Antibody edits against a bacterial glutamyl-tRNA amidotransferase

The surface covered by this antibody was a short loop and its neighbouring helices, set with serines, methionines and arginines, on a glutamyl-tRNA amidotransferase sequence from candidate-phylum bacteria. Every structure and binding outcome described here was predicted by computer, and none was measured in an assay.

Target sequence: MSLTQDIRKNMFEASKVGDTKCADILKMVLADIKNEEIVLGESLTDEQVLKVLRKQKKRVEDSIEGFTKMNREDLISKEKEQLKVLETYLPALMSEEDITKVIKKVIDESGASSMRDMGLVMGKSMKELGDMADGNTVRNIVQGLLS

Starting antibody variable domains: VH: EVQLVESGGGLVQPGGSLRLSCAASGFTVSSNIMNWVRQAPGKGLEWVGEIENTLKGVTTHYAESVKGRFTISRDDSKNSLYLQMNSLKTEDTAVYYCARVQPQWDEDGGFYFDMDPWGQGTTVTVSS VL: DIVMTQTPLSLSVTPGQPASISCKSSQSLVQYKGAIDLNWVLQKPGQSPQRLIYEASKRYSGVPDRFSGSGSGTDFTLKISRVEAEDVGVYYCMQDKKLPTFGQGTKLEIK

A model of the two together, with the target as the first chain:
């Protein structure tokens, strides 16, 4: 069963039991998948679906940041529940400690020393870490190590 | 408000020396990449050099046209950037700008450097 | 050093008409995730330089949408869809993939 089919099944089950927070976020993911399939002219692979899920995760994280700045805790709780749903489909993430070890190795092996090396370090680090590290987490660690 | 103000420009003879200052407010000079850029009369912008913190300590880089003659430094206690210009030549006549360079991330995850703000500039004239 | 070459060096445009400025780099400016280390800077008469475009095509806040940048690799273009009097000045492309270097500048005038 493809990831798209899993997401669709879970969206219908969430709707059936009245879990509107889960159903709503999965409906948005399915809509984005369909839009991408129209652009490509073919069904998305599971890897392409993971990219859609990460994009939706980013949107939800940005909303949480915005509501935090406005001191709207009532709205943060809702977004956090949607974030948990998205995370069930994404690979387990490495700890920041383990991510840092990989990045330090990249820095050492590449000879990077300054913020002007940021692009090189990011490229090599994301190639090595793949889906096991959130891009925002990696950039924060790289920036902290090179500054 | 983030601001840079250059000073120390003036008239100097070839072979002479001059020290330019750049006072920063609203941000910390030692936490940023700081650049000097110059513009000769009627000419384009020319990058002069930079100072930054790196893993190897405080590092400076210079354009070939000024290497060995110009030295960039900073004074963290005064939040100021300096350009020491020695062995001045007539072709060093220019308006000198300081600028802050900040690493930034775009919404697509790309990395870029934002060169902002620029100071108002200070004029150096090297003439007999 | 990465050499930046602009054409034309001077451009005279009737108000309301489009303008196009070309910039060529001696090396590719493409980096991580396809981001491009090409910037456009504007210097209006009597003023300090100011940021205009980053990553070849992205406008800084406050830059009117009549300005658009394009290109990748070594060939880049800045376009102004309808030139206004306030657009007068000198336009520089600048790379920061390595230590920064500027193009020679393109002076935009109203005729």
């Amino acid at each position: 069963m493809s990831l798209t089919q899993d997401i669709r099944k879970n969206m219908f089950e969430a709707s059936k039991v009245g879990d509107t927070k889960c159903a709503d976020i999965l409906k948005m993911v399915l809509a984005d998948i369909k839009n991408e399939e129209i652009v490509l002219g073919e069904s998305l692979t599971d890897e392409q679906v993971l990219k859609v899920l990460r994009k939706q995760k980013k949107r939800v994280e940005d909303s949480i940041e915005g509501f935090t700045k406005m001191n709207r805790e009532d709205l943060i709780s809702k977004e956090k529940e949607q974030l948990k749903v998205l995370e069930t489909y994404l690979p387990a993430l490495m700890s920041e400690e383990d991510i840092t070890k990989v990045i330090k190795k990249v820095i050492d092996e590449s000879g990077a020393s300054s913020m002007r090396d940021m692009g090189l370090v990011m490229g090599k680090s994301m190639k090595e870490l793949g889906d096991m590290a959130d891009g925002n987490t990696v950039r924060n660690i790289v920036q902290g190590l090179l500054s | 408000e983030v601001q840079l103000v250059e000073s120390g420009g003036g008239l100097v003879q070839p072979g002479g020396s001059l020290r330019l200052s750049c006072a920063a407010s609203g941000f910390t000079v030692s936490s940023n990449i700081m650049n000097w850029v110059r513009q000769a009369p009627g000419k384009g912008l020319e990058w002069v050099g930079e100072i930054e913190n790196t893993l190897k300590g405080v590092t400076t880089h210079y354009a070939e046209s000024v290497k060995g003659r110009f030295t960039i430094s900073r004074d963290d206690s005064k939040n100021s950037l300096y350009l020491q210009m020695n062995s001045l030549k007539t072709e060093d006549t220019a308006v000198y700008y300081c600028a802050r360079v900040q690493p930034q991330w775009d919404e697509d995850g790309g990395f870029y450097f934002d060169m902002d703000p620029w100071g108002q500039g200070t004029t150096v004239t090297v003439s007999s | 050093d990465i050499v930046m070459t602009q054409t034309p060096l001077s451009l005279s445009v009737t108000p309301g008409q489009p303008a196009s400025i070309s910039c060529k780099s001696s090396q590719s400016l493409v980096q991580y995730k396809g981001a491009i280390d090409l910037n456009w800077v504007l210097q209006k008469p009597g003023q300090s330089p100011q940021r205009l475009i980053y990553e070849a095509s992205k406008r800084y806040s406050g830059v009117p949408d009549r300005f658009s940048g394009s290109g990748s690799g070594t060939d880049f273009t800045l376009k102004i869809s309808r030139v206004e009097a306030e657009d007068v000045g000198v336009y520089y492309c600048m790379q920061d993939k390595k230590l920064p270097t500027f193009g020679q500048g393109t002076k935009l005038e109203i005729k």

Antibody residues are marked heavy or light and numbered sequentially along each chain; all other residues belong to the target. Each mutant was made from the best design so far, called the parent, and compared with it.

The first mutant changed heavy glutamate 50 to glutamine, in CDR-H2, where the glutamate formed a salt bridge with target Arg116. Predicted affinity worsened greatly, and no reliable complex emerged. Glutamine has nearly the same shape without the charge, so the charge pairing was probably an anchor.

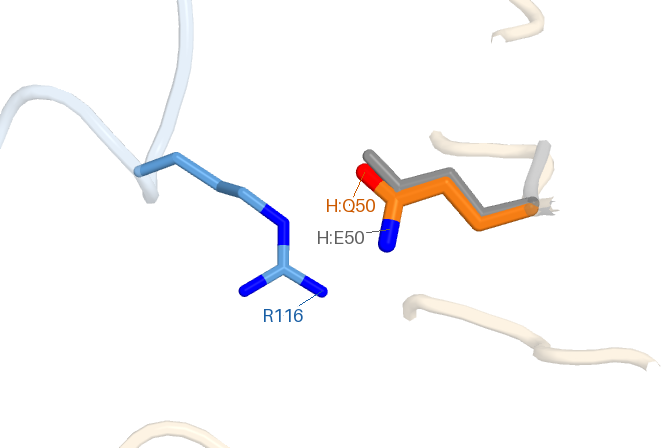
Heavy glutamate 50 (gray) to glutamine (orange), overlaid on the parent's pose, with target Arg116 in blue. Here and below, any dashes link polar atoms that lie close in one sampled model; the text follows the consensus of the predictions, so the two can differ.

The second mutant changed heavy threonine 54 to asparagine and heavy tryptophan 105 to phenylalanine. The threonine rested on target Ser114, while the tryptophan, in CDR-H3, lay against Met118, Met122 and Arg139 and hydrogen-bonded to Gln143. Modelled binding appeared about unchanged, and the parent stayed. Asparagine touched Ser113 and Ser114, and phenylalanine met Met118, Arg139 and Gln143, suggesting that a smaller aromatic ring could do much of the same work.

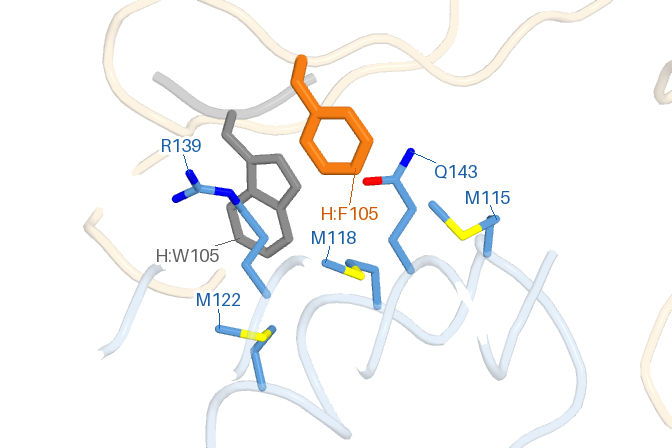
Heavy tryptophan 105 to phenylalanine, among target Met118, Met122, Arg139 and Gln143.

Next, heavy threonine 54 to isoleucine, beside target Ser114, came with light tyrosine 32 to alanine, in CDR-L1, where the ring covered Gly119, Met122 and Gly123. Carrying both, the antibody was predicted to bind far more weakly than the parent, and its placement was uncertain. Glycines leave room for a broad ring to lie against a helix, which alanine could hardly imitate, though the isoleucine may also have cost something.

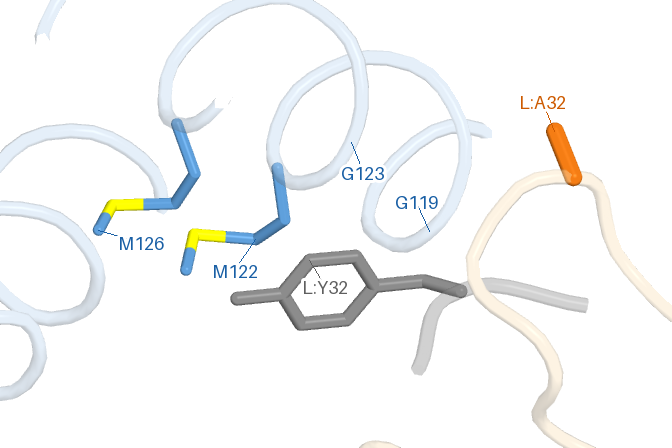
Light tyrosine 32 to alanine, overlaid on the parent's pose near target Gly119, Met122, Gly123 and Met126.

Heavy glutamate 52 to leucine altered a CDR-H2 side chain that hydrogen-bonded to target Ser114. Computed affinity worsened, with no dependable pose. Leucine's side chain cannot accept a hydrogen bond, and probably suited this polar spot poorly.

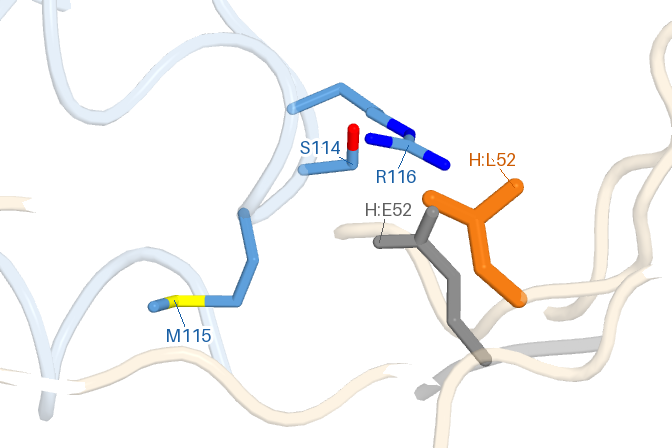
Heavy glutamate 52 to leucine, beside target Ser114, Met115 and Arg116.

The fifth mutant combined heavy threonine 54 to serine, heavy tryptophan 105 to aspartate and light aspartate 96 to leucine. The threonine touched target Ser114, the tryptophan spanned Met118, Met122, Arg139 and Gln143, and the aspartate, in CDR-L3, only grazed Arg116. Predicted binding improved, and this became the parent.

Heavy Ser54 now touched target Ser113, heavy Asp105 met Asn136 and formed a salt bridge with Arg139, and light Leu96 made a backbone hydrogen bond to Arg116. Heavy Ile33 gained contact with Met115 and Arg116 as heavy Phe113 lost it, and heavy Asn53 reached Ser147. Either new polar bond could have helped, but no single edit could be credited.

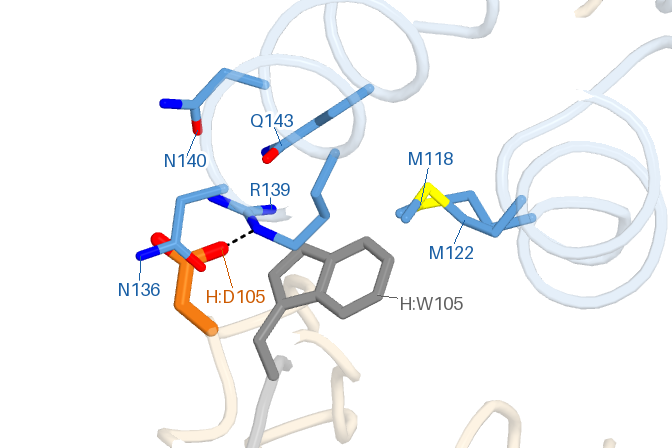
Heavy tryptophan 105 to aspartate, near target Met118, Met122, Asn136, Arg139 and Gln143.

Heavy leucine 55 to lysine was then paired with light leucine 99 to proline. The first leucine sat against target Ser113, their backbones hydrogen-bonded, and the second brushed Arg116. With these edits, the antibody was expected to be a much weaker binder than the parent. It could not be placed reliably; added charge in one loop or a constrained backbone in the other might have been responsible.

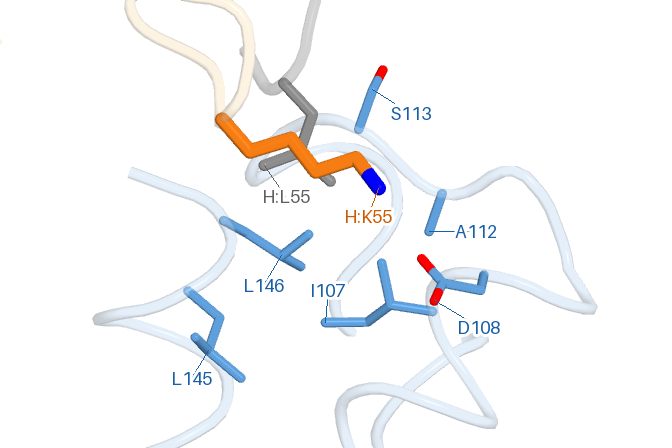
Heavy leucine 55 to lysine, near target Ile107, Ser113, Leu145 and Leu146.

Heavy aspartate 105 to tryptophan put the starting residue back where aspartate had touched target Asn136 and paired with Arg139. Predicted affinity improved, making this the parent. The ring lay against Met122 and Arg139 and hydrogen-bonded to Gln143. Heavy Phe113 regained Arg116 and light Tyr32 regained Gly119, although heavy Glu52, heavy Asn53 and heavy Pro103 each lost some packing. Broad aromatic contact apparently outweighed the salt bridge, so the earlier gain probably came from heavy Ser54, light Leu96 or both.

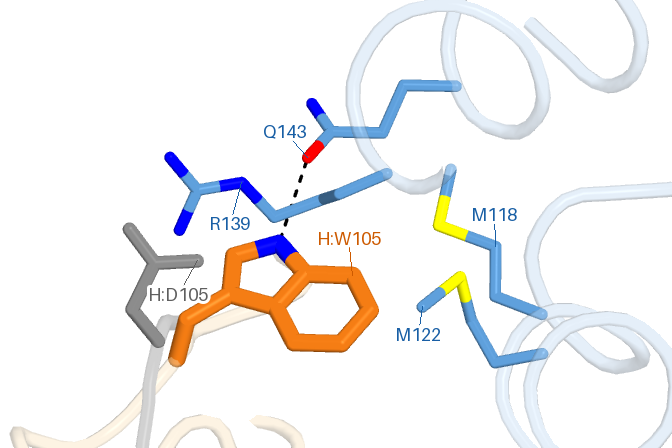
Heavy aspartate 105 to tryptophan, with the old binder overlaid on the new pose near target Met118, Met122, Arg139 and Gln143.

The eighth mutant changed heavy asparagine 53 to proline, heavy phenylalanine 111 to tyrosine and light leucine 96 to aspartate. The asparagine skimmed target Ser114, Leu146 and Ser147, the phenylalanine covered Met118 and Gly119, and the leucine made its backbone bond to Arg116. Modelled binding fell sharply.

Proline touched Met115 and tyrosine kept Met118, but aspartate scarcely reached Arg116. Heavy Leu55 lost Ser113 and heavy Ile33 lost Arg116, while heavy Glu52 and light Pro100 gained contacts. Proline may have reshaped CDR-H2, though the lost light-chain hydrogen bond was another plausible cause.

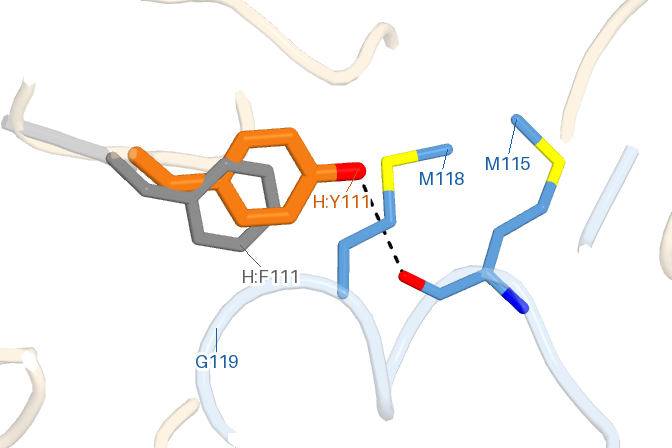
Heavy phenylalanine 111 to tyrosine, beside target Met115, Met118 and Gly119.

Heavy proline 103 to tyrosine changed a CDR-H3 residue nestled against target Met115 and Met118. Carrying it, the antibody was predicted to bind more weakly than the parent. Tyrosine kept Met115 and reached Gln143 but left Met118. The compact proline probably fitted the methionines better, or helped hold the loop's shape.

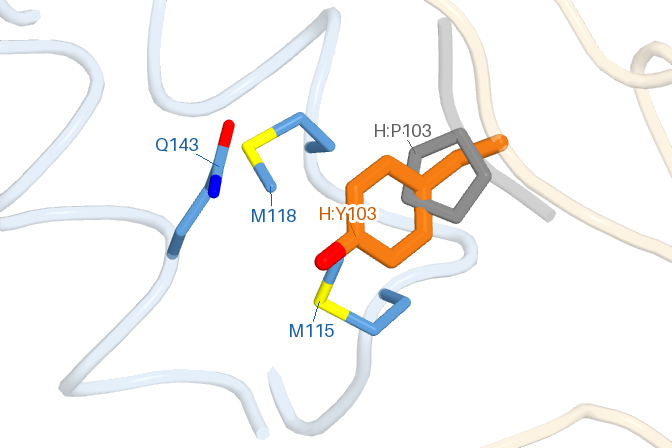
Heavy proline 103 to tyrosine, with target Met115, Met118 and Gln143.

The tenth mutant joined heavy leucine 55 to valine, heavy phenylalanine 113 to aspartate and light glutamine 31 to tyrosine. The leucine held target Ser113, the phenylalanine lay on Met115 and Arg116, and the glutamine grazed Gly119. Computed affinity worsened greatly.

The antibody shifted on the target. Valine made backbone bonds with Ser113 and Leu146, aspartate hardly met Arg116, and tyrosine brushed Asp117 and Leu120. CDR-H2 gained other hydrogen bonds, but heavy Pro103 lost Met115, heavy Phe111 lost Met118 and light Tyr32 lost Gly119. The new bonds apparently could not repay that lost packing.

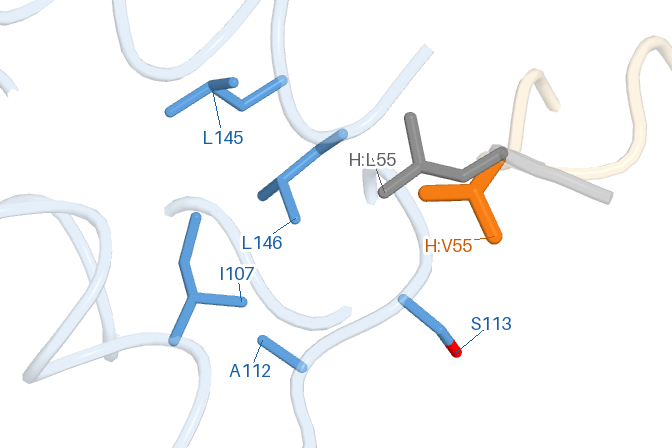
Heavy leucine 55 to valine, near target Ile107, Ser113, Leu145 and Leu146.

Heavy asparagine 53 to histidine, heavy leucine 55 to histidine and heavy tryptophan 105 to glutamine came together next. The asparagine skimmed target Ser114, Leu146 and Ser147, the leucine held Ser113, and the tryptophan engaged Met122, Arg139 and Gln143. Predicted binding was much reduced, leaving no trustworthy pose. Making two hydrophobic contact residues more polar may have loosened both loops at once.

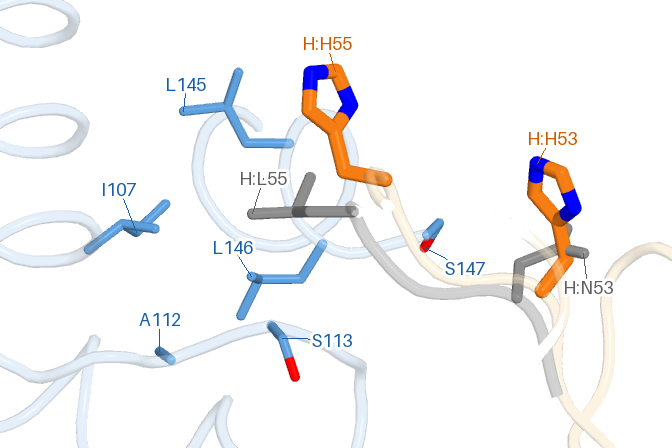
Heavy leucine 55 and heavy asparagine 53 to histidine, overlaid on the parent's pose near target Ser113, Leu146 and Ser147.

The twelfth mutant changed heavy isoleucine 33 to leucine, in CDR-H1 against target Met115 and Arg116, and heavy phenylalanine 111 to leucine, in CDR-H3 against Met118 and Gly119. Carrying both, the antibody was predicted to bind more strongly, and it became the parent. Heavy Leu33 kept both partners and heavy Leu111 kept Met118. Heavy Glu52 now pressed against Ser114 and Met115 and hydrogen-bonded to the Met115 backbone. The reshaped hydrophobic pair may have let the target settle closer to CDR-H2, though neither edit was tested alone.

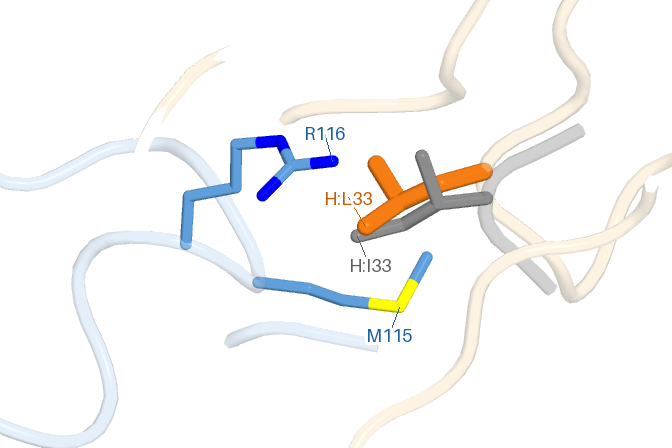
Heavy isoleucine 33 to leucine, beside target Met115 and Arg116.

Another mutant changed heavy asparagine 53 to tyrosine, light leucine 96 to arginine and light lysine 97 to leucine. The asparagine grazed target Leu146, the leucine made its backbone bond to Arg116, and the lysine only just reached that arginine. Predicted affinity worsened greatly, and no convincing complex formed. The new arginine may have repelled Arg116, or the tyrosine may have crowded CDR-H2.

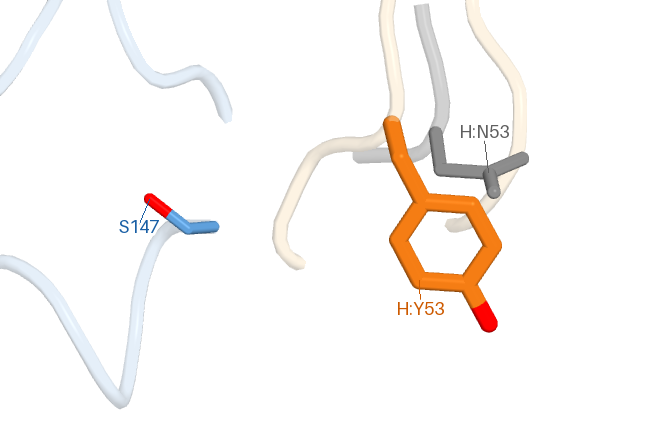
Heavy asparagine 53 to tyrosine, overlaid on the parent's pose near target Ser147.

Light lysine 97 to leucine was then made alone, at the fringe of target Arg116. Modelled binding appeared about unchanged, and the parent stayed. Leucine's contact was equally slight, which pointed to the other two edits as the likely source of the preceding loss.

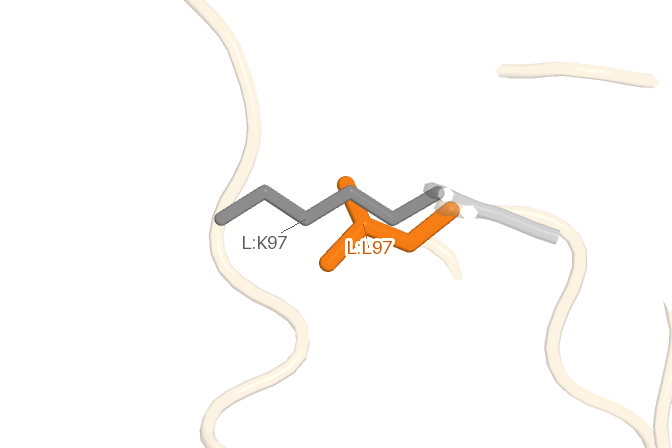
Light lysine 97 to leucine, with no target residue close enough to draw.

The best design was the twelfth mutant, predicted to bind far better than the start and with a confidently modelled interface. It carried heavy isoleucine 33 to leucine, heavy threonine 54 to serine, heavy phenylalanine 111 to leucine and light aspartate 96 to leucine.

Final sequences: VH: EVQLVESGGGLVQPGGSLRLSCAASGFTVSSNLMNWVRQAPGKGLEWVGEIENSLKGVTTHYAESVKGRFTISRDDSKNSLYLQMNSLKTEDTAVYYCARVQPQWDEDGGLYFDMDPWGQGTTVTVSS VL: DIVMTQTPLSLSVTPGQPASISCKSSQSLVQYKGAIDLNWVLQKPGQSPQRLIYEASKRYSGVPDRFSGSGSGTDFTLKISRVEAEDVGVYYCMQLKKLPTFGQGTKLEIK

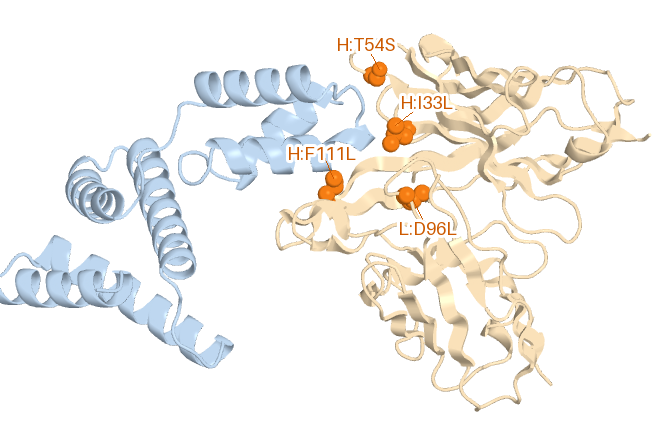
The whole final complex, with the target pale blue, the binder pale orange and side chains that differ from the start as orange spheres.

The predictions favored a binder that met target Arg116 with a negative charge at heavy 50, supported by backbone hydrogen bonds at light Leu96 and light Lys98. Along the target's serine loop, they favored a hydrogen-bonding glutamate at heavy 52, a small polar residue at heavy 54 and leucine at heavy 55. The methionine-rich helix suited hydrophobic partners: leucines at heavy 33 and heavy 111, proline at heavy 103, an aromatic ring at heavy 105 and tyrosine at light 32 over the glycines.

The clearest things to avoid were neutralizing heavy Glu50, making heavy Glu52 hydrophobic, enlarging heavy Pro103 and trading heavy Trp105 for a salt bridge. Less certainly, because those edits came in combinations, the predictions disfavored charge at light 96 or heavy 113, polar side chains at heavy 55, proline or bulky rings at heavy 53, and removal of the ring at light 32.